# Nanobody mutations against the putative HNH nuclease YajD

The target, YajD from Bacilli, possibly a single domain of it: MPMMKICKCGKIIPIDKRRCSYCDKENPEKYNNKIRHERYDKLRRNKQSKSFYNSKAWRMTRVSALSRDNYLCVHCLLDGHILPAEEVDHIIPIKVDWGKRLSLDNLQSLCFKCHRVKTRADKLKYKELQV

The starting nanobody: QVQLVESGGGSVQAGGSLRLSCAASGQITPNYVFGWFRQAPGKEREGVAALFRKNGAAYYADSVKGRFTVSLDNAKNTVYLQMNSLKPEDTALYYCAAWDIEKSDGKYYLTDNYWGQGTQVTVSA

A model of the two together, with the target as the first chain:
């Protein structure tokens, strides 16, 4: 009587086989690892962003950008209106290009409304920000 | 009182260059902000560039970034707009503007604003 064993999927196979033909072709651990890596990368980027915005380096750079911009919303200025800035915005979001997070050339001072408009436009422009 | 006089407009073929000048006369404080605006026929006026006199920081509309440069000559009180790689869609009446801005009690006040008469720029295909 030939020796038989049970594949991890429950099928009975010859003892000289590692797996049934279905399990050999399928790699559910590889598929799950891809999903796990994607979730891990998203969580890591969110934690990195929160830590960055709390940093001393950001607080100092933010003040430099505001001072450069005379504490005015530069989008309103280009519309011919003078309104105070409430936010310092990354022209290229930090989730898109981390290396430019402290570059003054990548910063602009915006009012609340212009910042919301710009944030929505970024979500349409960059796949890294699409949920 | 501040008066603004634009010059340097004209006609040019696509790919060409022009330099607009805006001579400012009168009492100009360090807090002034200068701007260039344009209005094409049948369109609303749009901002092109802005420059803070205080520190020389400059901002541009997306449609002109990399092609236009705003600058200031403090000795002449003259704001320039260097326009390179001109396109037919740049055809418009170009205006110089200036704002005198004051901060008081945590709020910004526009104490005065001034506009020039405009100078025509025409870019043919």
């Amino acid at each position: 009587m030939p020796m038989m064993k049970i594949c991890k999927c429950g099928k009975i196979i010859p003892i000289d086989k590692r797996r049934c033909s279905y399990c050999d072709k399928e790699n559910p651990e590889k598929y799950n690892n891809k999903i796990r890596h994607e979730r891990y990368d998203k969580l890591r980027r969110n934690k990195q962003s929160k830590s960055f915005y709390n940093s001393k380096a950001w607080r100092m750079t933010r003040v430099s950008a505001l001072s450069r911009d005379n504490y005015l919303c530069v989008h309103c200025l280009l519309d011919g209106h003078i309104l105070p800035a409430e936010e310092v915005d990354h022209i290229i979001p930090i989730k898109v290009d981390w290396g430019k997070r402290l570059s003054l050339d990548n910063l602009q001072s915006l009012c609340f409304k212009c910042h919301r408009v710009k944030t929505r436009a970024d979500k349409l422009k960059y796949k890294e920000l699409q949920v | 009182q501040v008066q603004l006089v634009e010059s340097g407009g004209g006609s040019v073929q696509a790919g060409g260059s022009l330099r607009l000048s805006c001579a400012a006369s009168g009492q100009i404080t360090p807090n002034y902000v200068f701007g260039w605006f344009r209005q094409a026929p049948g369109k609303e006026r749009e901002g092109v560039a802005a420059l803070f006199r205080k520190n020389g920081a400059a901002y541009y509309a997306d449609s002109v970034k990399g092609r236009f440069t705003v600058s200031l000559d403090n000795a002449k009180n003259t704001v320039y707009l260097q326009m390179n790689s001109l396109k037919p869609e740049d055809t418009a009446l170009y205006y110089c503007a200036a704002w005198d801005i004051e901060k008081s009690d945590g709020k910004y006040y526009l104490t005065d604003n001034y506009w020039g008469q405009g100078t025509q720029v025409t870019v043919s295909a």

The site spans target helix residues Ser67, Arg68, Asp69, Val74, Leu77, Leu78 and Asp79, and loop residues Asn70, Leu72, Gly80, His81, Ile82 and Leu83. It mixes polar groups with nonpolar side chains.

Numbering runs sequentially along each chain rather than following an antibody scheme. Every mutation is in the nanobody and is made on the working design, the best so far. However plausible, the structures and binding effects described here are computed predictions, not measurements.

## 1. Phe52→Tyr and Tyr59→Val

Problem: If these CDR2 mutations were the only differences from the starting design, would predicted binding remain the same?

Solution: No, it would decrease. Originally, Phe52 packs against target Asp69, Asn70 and Leu77, while Tyr59 hydrogen-bonds to target Arg68 and Asp69 and rests on Val74. The variant has no reliable pose. Valine lacks tyrosine's reach and hydroxyl, but either mutation could be responsible. Neither is kept.

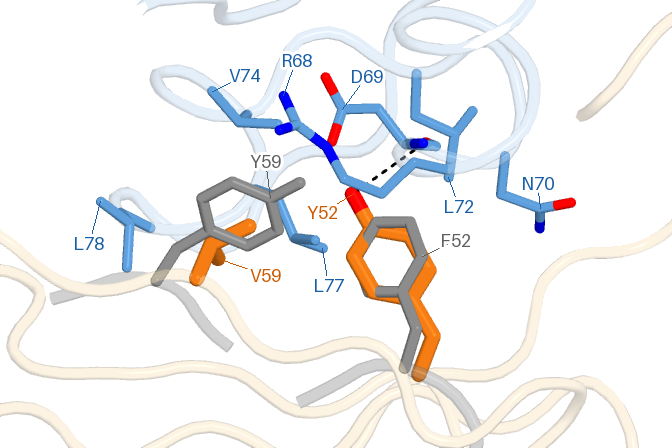
Phe52→Tyr and Tyr59→Val with target Arg68, Asp69, Asn70, Val74 and Leu77, showing old side chains in gray, new ones in orange and target residues in blue. The close-ups each come from a single predicted structure, whose polar contacts are dashed; the text follows the consensus of the predictions, so the two can differ.

## 2. Phe52→His

Problem: Assess whether the Phe52→His variant is likely to gain or lose predicted affinity.

Solution: It is likely to lose a great deal, and is dropped. No dependable pose emerges to replace phenylalanine's packing on target Asp69, Asn70 and Leu77. Histidine's smaller, more polar ring may be a poor partner for the leucine.

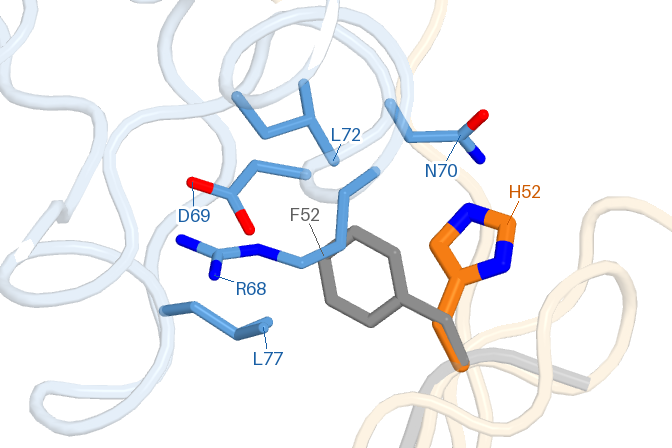
Phe52→His laid onto the earlier design's pose, with target Asp69, Asn70 and Leu77.

## 3. Leu110→Asn

Problem: In predicted binding, is Leu110→Asn, in CDR3, an improvement or a regression?

Solution: A large improvement, and it becomes the working design. Leucine only grazes target Ile82, and asparagine lightly brushes Gly80, His81 and Ile82. Binder Tyr108 even loses its hydrogen bond to the backbone of target Asn70. A polar side chain may suit this loosely contacting position, but the contacts do not explain the gain.

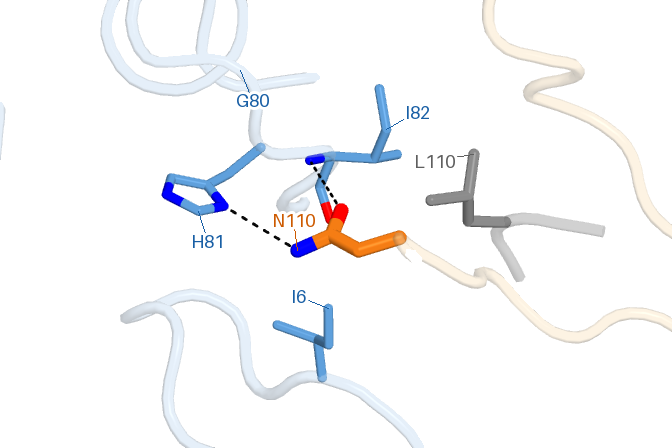
Leu110→Asn with target Gly80, His81 and Ile82, the old binder laid onto the new pose.

## 4. Phe52→Met and Tyr109→Val

Problem: Are Phe52→Met and Tyr109→Val together a good or bad idea for predicted binding?

Solution: A bad idea; computed binding drops, and both are discarded. Phe52 now packs on target Asp69, Asn70, Leu72 and Leu77, whereas methionine misses both leucines. CDR3 position 109 has no stable contact either way, though binder Tyr108 gains packing and a backbone hydrogen bond at target Asn70. Lost leucine contact is a plausible cause, but is not tested alone.

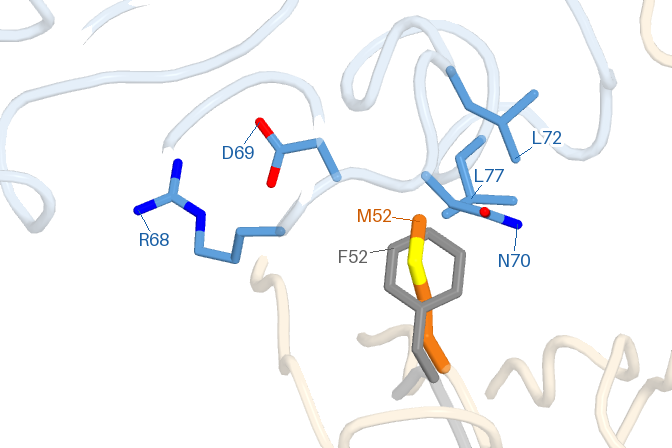
Phe52→Met with target Asp69, Asn70, Leu72 and Leu77.

## 5. Ala57→Leu and Asp105→Thr

Problem: With only these mutations added to the working design, would predicted binding remain the same?

Solution: No, it would fall sharply, so neither is kept. Ala57 in CDR2 just reaches target Arg68, and Asp105 in CDR3 makes no lasting contact. The variant cannot be placed with confidence. Leucine might crowd the arginine, or threonine might alter the loop; the pair leaves this unresolved.

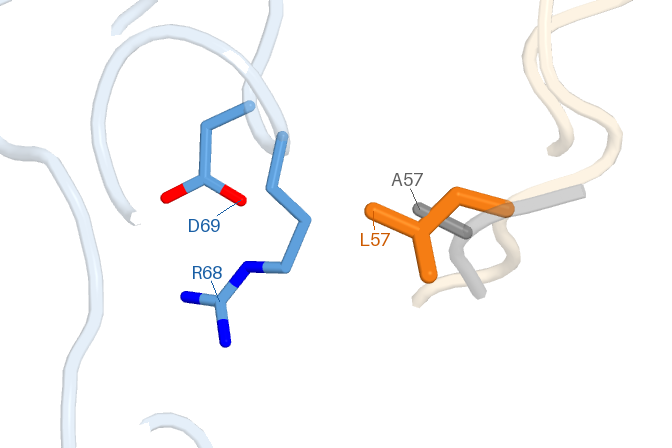
Ala57→Leu with target Arg68 and Asp69.

## 6. Tyr59→Ser

Problem: Is the Tyr59→Ser variant likely to gain or lose predicted affinity?

Solution: It is likely to lose heavily, and is set aside. In the working design, Tyr59 hydrogen-bonds to target Asp69 and packs against Asp69, Val74 and Leu78. Serine yields no trustworthy pose. It keeps a hydroxyl, but presumably lacks the length to place it and the surface to cover the nonpolar residues.

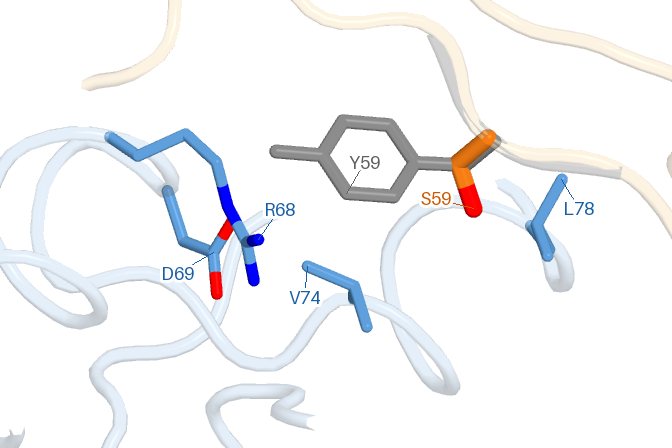
Tyr59→Ser laid onto the earlier design's pose, with target Asp69, Val74 and Leu78.

## 7. Val33→Tyr and Asn110→His

Problem: For predicted binding, is this pair an improvement or a regression over the working design?

Solution: A large regression, and it is not kept. In CDR1, Val33 touches target Leu77, and tyrosine adds Leu72. His110 packs on target Ile82, which asparagine only skims. However, the pose shifts: binder Tyr59 gains a hydrogen bond to the target Arg68 backbone, while Phe52 loses Asp69, Leu72 and Leu77. The bulky Tyr33 may displace Phe52, though histidine could also contribute.

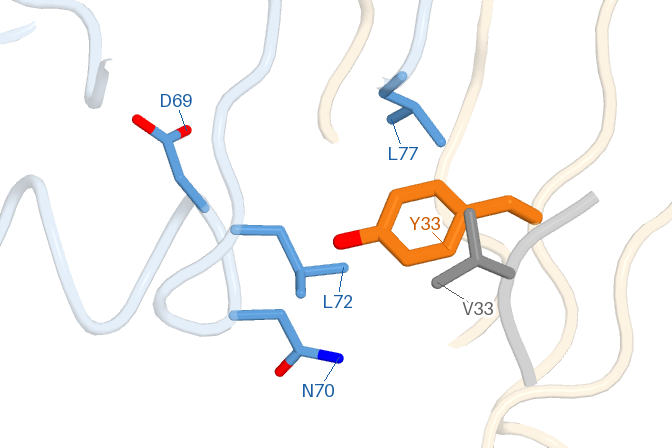
Val33→Tyr with target Asp69, Asn70, Leu72 and Leu77.

## 8. Tyr59→Trp

Problem: How about Tyr59→Trp: good or bad idea for predicted binding?

Solution: A bad idea; modelled binding drops steeply, and tyrosine stays. Tyrosine's hydrogen bond to target Asp69 and its packing on Val74 and Leu78 disappear. The pose moves, leaving tryptophan without a consistent partner. Its larger ring system probably fits this spot poorly.

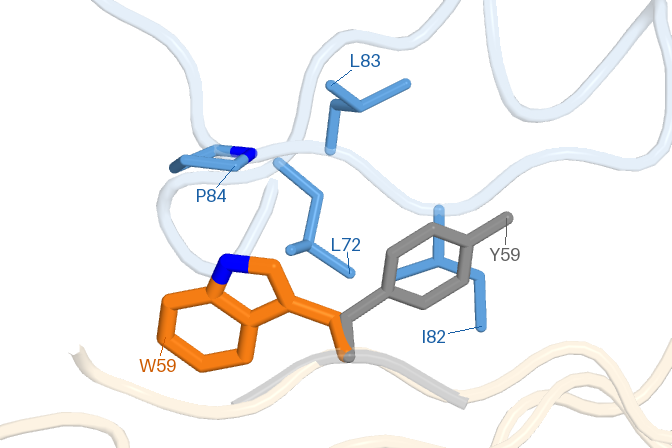
Tyr59→Trp with target Leu72, Ile82, Leu83 and Pro84, the old binder laid onto the new pose.

## 9. Tyr109→Gln

Problem: If Tyr109→Gln were the only difference from the working design, would predicted binding remain the same?

Solution: Yes, roughly, so the working design is unchanged. Tyrosine has no regular target contact, and glutamine merely grazes target Ile82. Binder Tyr108 picks up packing on target Pro84. Position 109 seems peripheral enough to do without its ring.

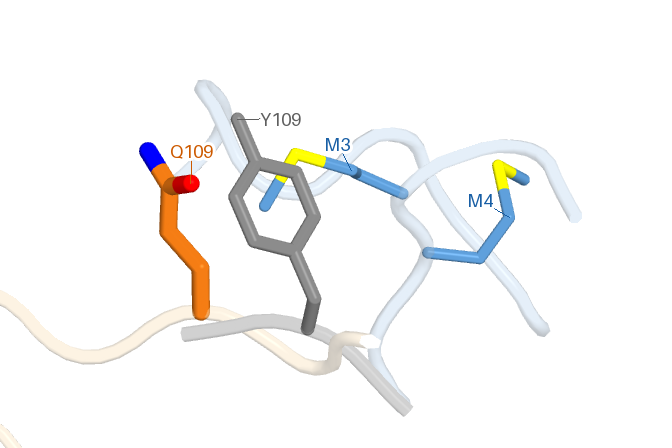
Tyr109→Gln with target Met3 and Met4.

## 10. Tyr59→His

Problem: Assess whether Tyr59→His is likely to raise or lower predicted affinity.

Solution: It is likely to lower it, and is not adopted. Histidine retains the hydrogen bond to target Asp69 and the contact with Val74, but loses packing on Asp69 and Leu78. Binder framework residue Phe37 gains contact with Leu78. The hydrogen bond apparently needs tyrosine's fuller packing alongside it.

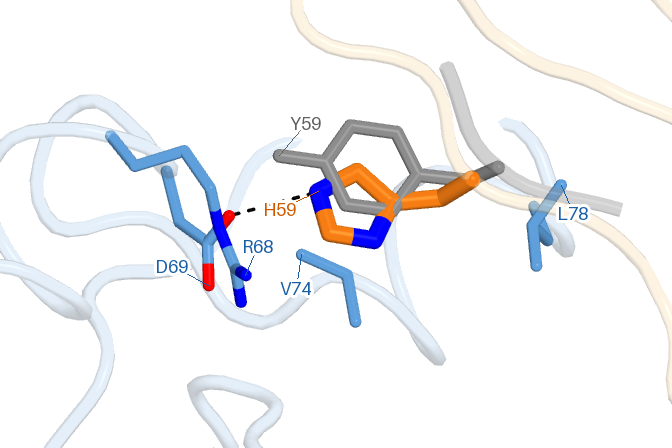
Tyr59→His with target Asp69, Val74 and Leu78.

## 11. Phe52→Gln

Problem: In terms of predicted binding, is Phe52→Gln an improvement or a regression?

Solution: A large regression, so phenylalanine remains. Its ring spans target Asp69, Asn70, Leu72 and Leu77, whereas glutamine gives no reliable pose. An amide could in principle pair with the polar residues, but probably cannot replace a nonpolar face against the leucines.

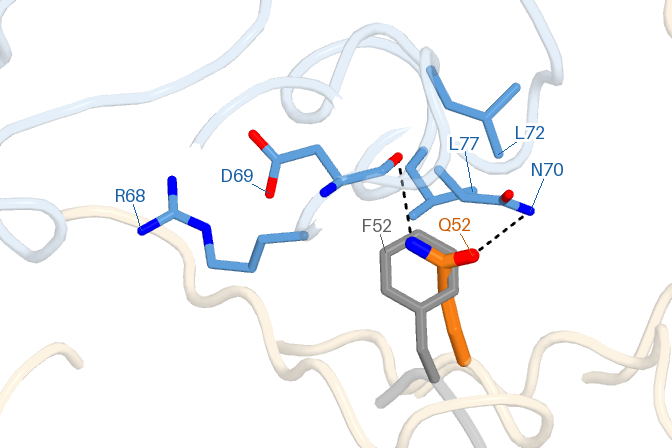
Phe52→Gln with target Asp69, Asn70, Leu72 and Leu77.

## 12. Tyr59→Asp

Problem: Tyr59→Asp: good idea or bad idea for predicted binding?

Solution: A bad idea; expected binding falls a long way, and the mutation is dropped. The nanobody adopts a different pose. Instead of meeting target Asp69, Val74 and Leu78, position 59 packs on His81 and Ile82 and hydrogen-bonds to the Ile82 backbone. Losing the ring and bringing negative charge near Asp69 may both disfavor the original arrangement.

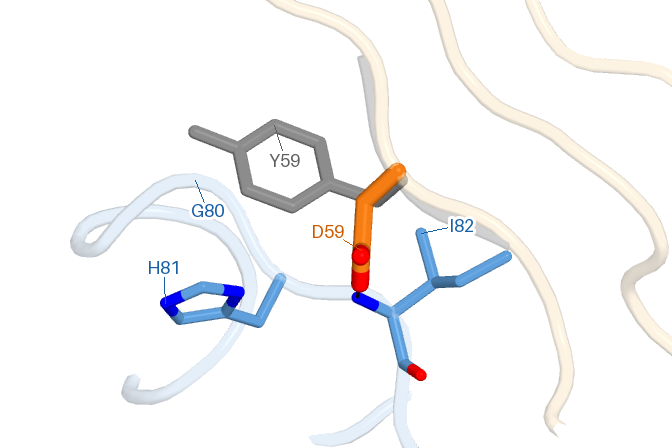
Tyr59→Asp with target Gly80, His81 and Ile82, the old binder laid onto the new pose.

## 13. Ile101→Trp and Tyr109→Lys

Problem: If these CDR3 mutations were the only changes, would predicted binding remain the same?

Solution: No, it would increase, and both join the working design. Ile101 touches only target Leu72, while tryptophan extends over Asn70, Leu72 and Ile82. Lys109 skims target Ile82, where tyrosine had no stable contact. Binder Phe37, Trp99 and Tyr108 gain packing on target Asp79, Leu77 and Pro84, respectively. Tryptophan's broad surface is a plausible contributor, but neither mutation is isolated.

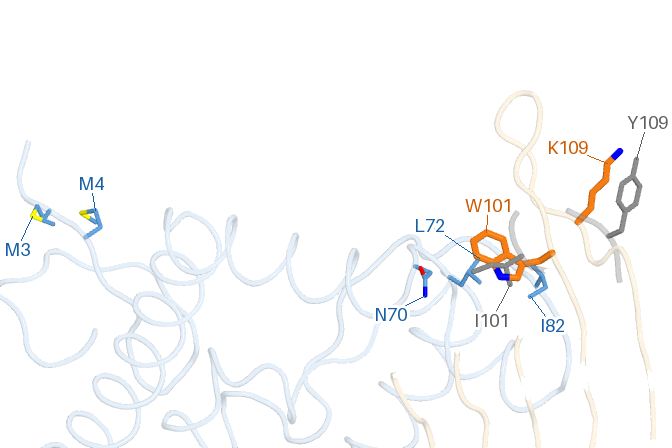
Ile101→Trp and Tyr109→Lys with target Met3, Met4, Asn70, Leu72 and Ile82.

## 14. Tyr59→Phe

Problem: Is the Tyr59→Phe variant likely to gain or lose predicted affinity?

Solution: It is likely to lose affinity, and is not kept. Tyr59 now packs on target Asp69, Val74, Leu77 and Leu78. Phenylalanine keeps the first two, but loses the leucines and the hydrogen bond to Asp69. Since only the hydroxyl is removed, that group probably helps anchor the ring.

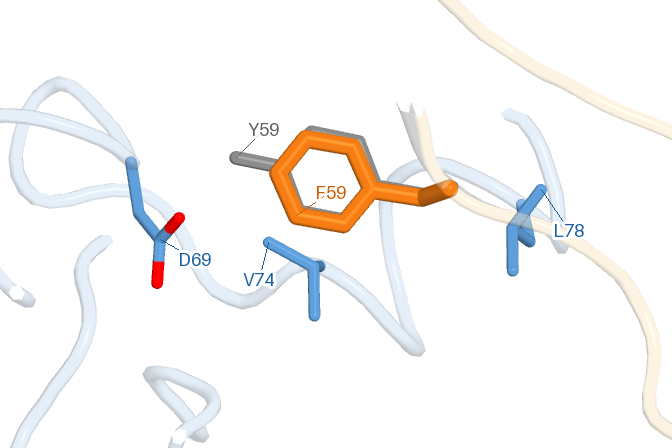
Tyr59→Phe with target Asp69, Val74 and Leu78, the old binder laid onto the new pose.

## 15. Tyr59→Asn

Problem: Is Tyr59→Asn a predicted improvement or regression in binding?

Solution: A large regression, so tyrosine is retained. No convincing pose remains. Asparagine can donate a hydrogen bond, but is probably too short and polar to bridge target Asp69 and the nonpolar Val74, Leu77 and Leu78 as tyrosine does.

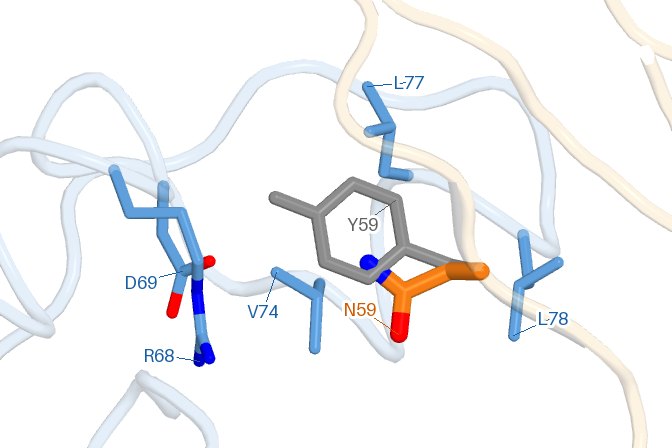
Tyr59→Asn laid onto the earlier design's pose, with target Asp69, Val74, Leu77 and Leu78.

## 16. Asp112→Tyr

Problem: What about Asp112→Tyr in CDR3: good or bad idea for predicted binding?

Solution: A good idea; computed affinity rises, and it enters the working design. Aspartate has no persistent contact. Tyrosine hydrogen-bonds to the target Leu77 backbone and packs on Leu77, Gly80 and Ile82, a surface that plausibly suits a ring with a polar tip.

Binder Gly47 and Asn110 gain backbone-to-backbone hydrogen bonds with target Leu78 and Ile82, respectively, and Asn110 packs on Leu83. These gains apparently outweigh binder Phe37 losing target Asp79 and Tyr59 losing Leu77 and Leu78.

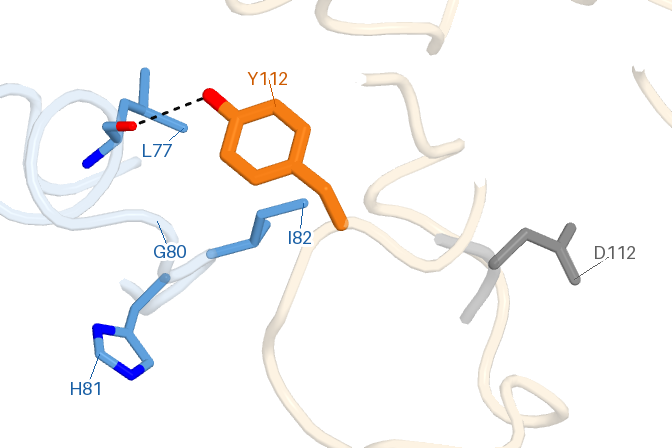
Asp112→Tyr with target Leu77, Gly80, His81 and Ile82, the old binder laid onto the new pose.

## 17. Val33→Ile and Phe52→Tyr

Problem: If these mutations were the only differences from the working design, would predicted binding remain the same?

Solution: No, it would decrease greatly, and neither is kept. Val33 touches target Leu77 and Ile82, but isoleucine keeps only Leu77. Tyr52 adds a hydrogen bond to the target Asp69 backbone and retains Asp69, Asn70 and Leu77 packing, yet loses Leu72.

Binder Lys54 gains hydrogen bonds to target Asn70 and the Ser67 backbone, and Ala57 packs on Arg68. Binder Tyr59 and Asn110 lose packing on target Asp69 and Leu83, respectively. The new bonds seem not to repay the lost packing, though neither mutation can be singled out.

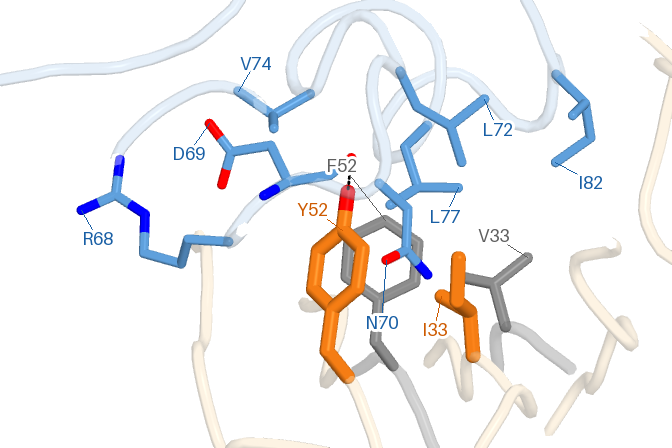
Phe52→Tyr and Val33→Ile with target Asp69, Asn70, Leu72, Leu77 and Ile82.

## What this target wants

The best design carries Ile101→Trp, Tyr109→Lys, Leu110→Asn and Asp112→Tyr. It has a confidently modelled interface and is predicted to bind far better than the start.

Its sequence: QVQLVESGGGSVQAGGSLRLSCAASGQITPNYVFGWFRQAPGKEREGVAALFRKNGAAYYADSVKGRFTVSLDNAKNTVYLQMNSLKPEDTALYYCAAWDWEKSDGKYKNTYNYWGQGTQVTVSA

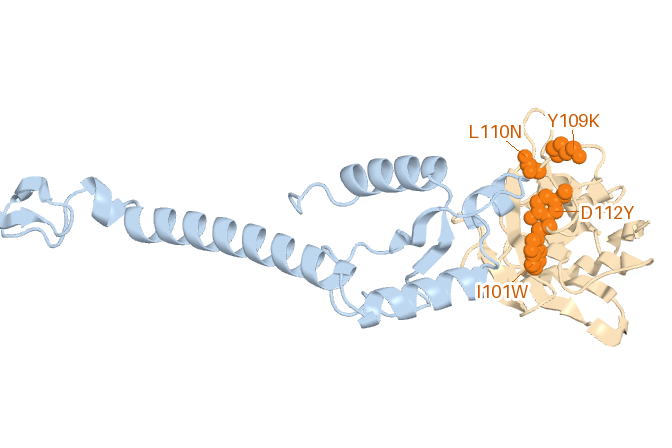
The whole final complex, with the target pale blue, the binder pale orange and side chains that differ from the start as orange spheres.

The predictions favor keeping two CDR2 aromatics. Position 52 suits phenylalanine, lying across target Asp69, Asn70, Leu72 and Leu77. Position 59 suits tyrosine, which both hydrogen-bonds to target Asp69 and packs on Val74. Every replacement tried at either position, alone or paired, is predicted to bind less well.

In CDR3, the predictions favor tyrosine at 112, against target Leu77, Gly80 and Ile82, and asparagine over leucine at 110, beside Ile82 and Leu83. Tryptophan at 101, covering target Asn70 and Leu72, is favored together with lysine at the seemingly tolerant position 109. Binder Val33, Phe37 and Trp99 supply further packing, while Gly47, Asn55 and Thr111 hydrogen-bond to the target backbone.

The models argue against polar substitutes at 52, and against losing the ring or hydroxyl at 59. Larger residues at 33 and 57 also look risky, though they appear only in pairs. Extra hydrogen bonds are not expected to help when they cost packing on the target's nonpolar patch.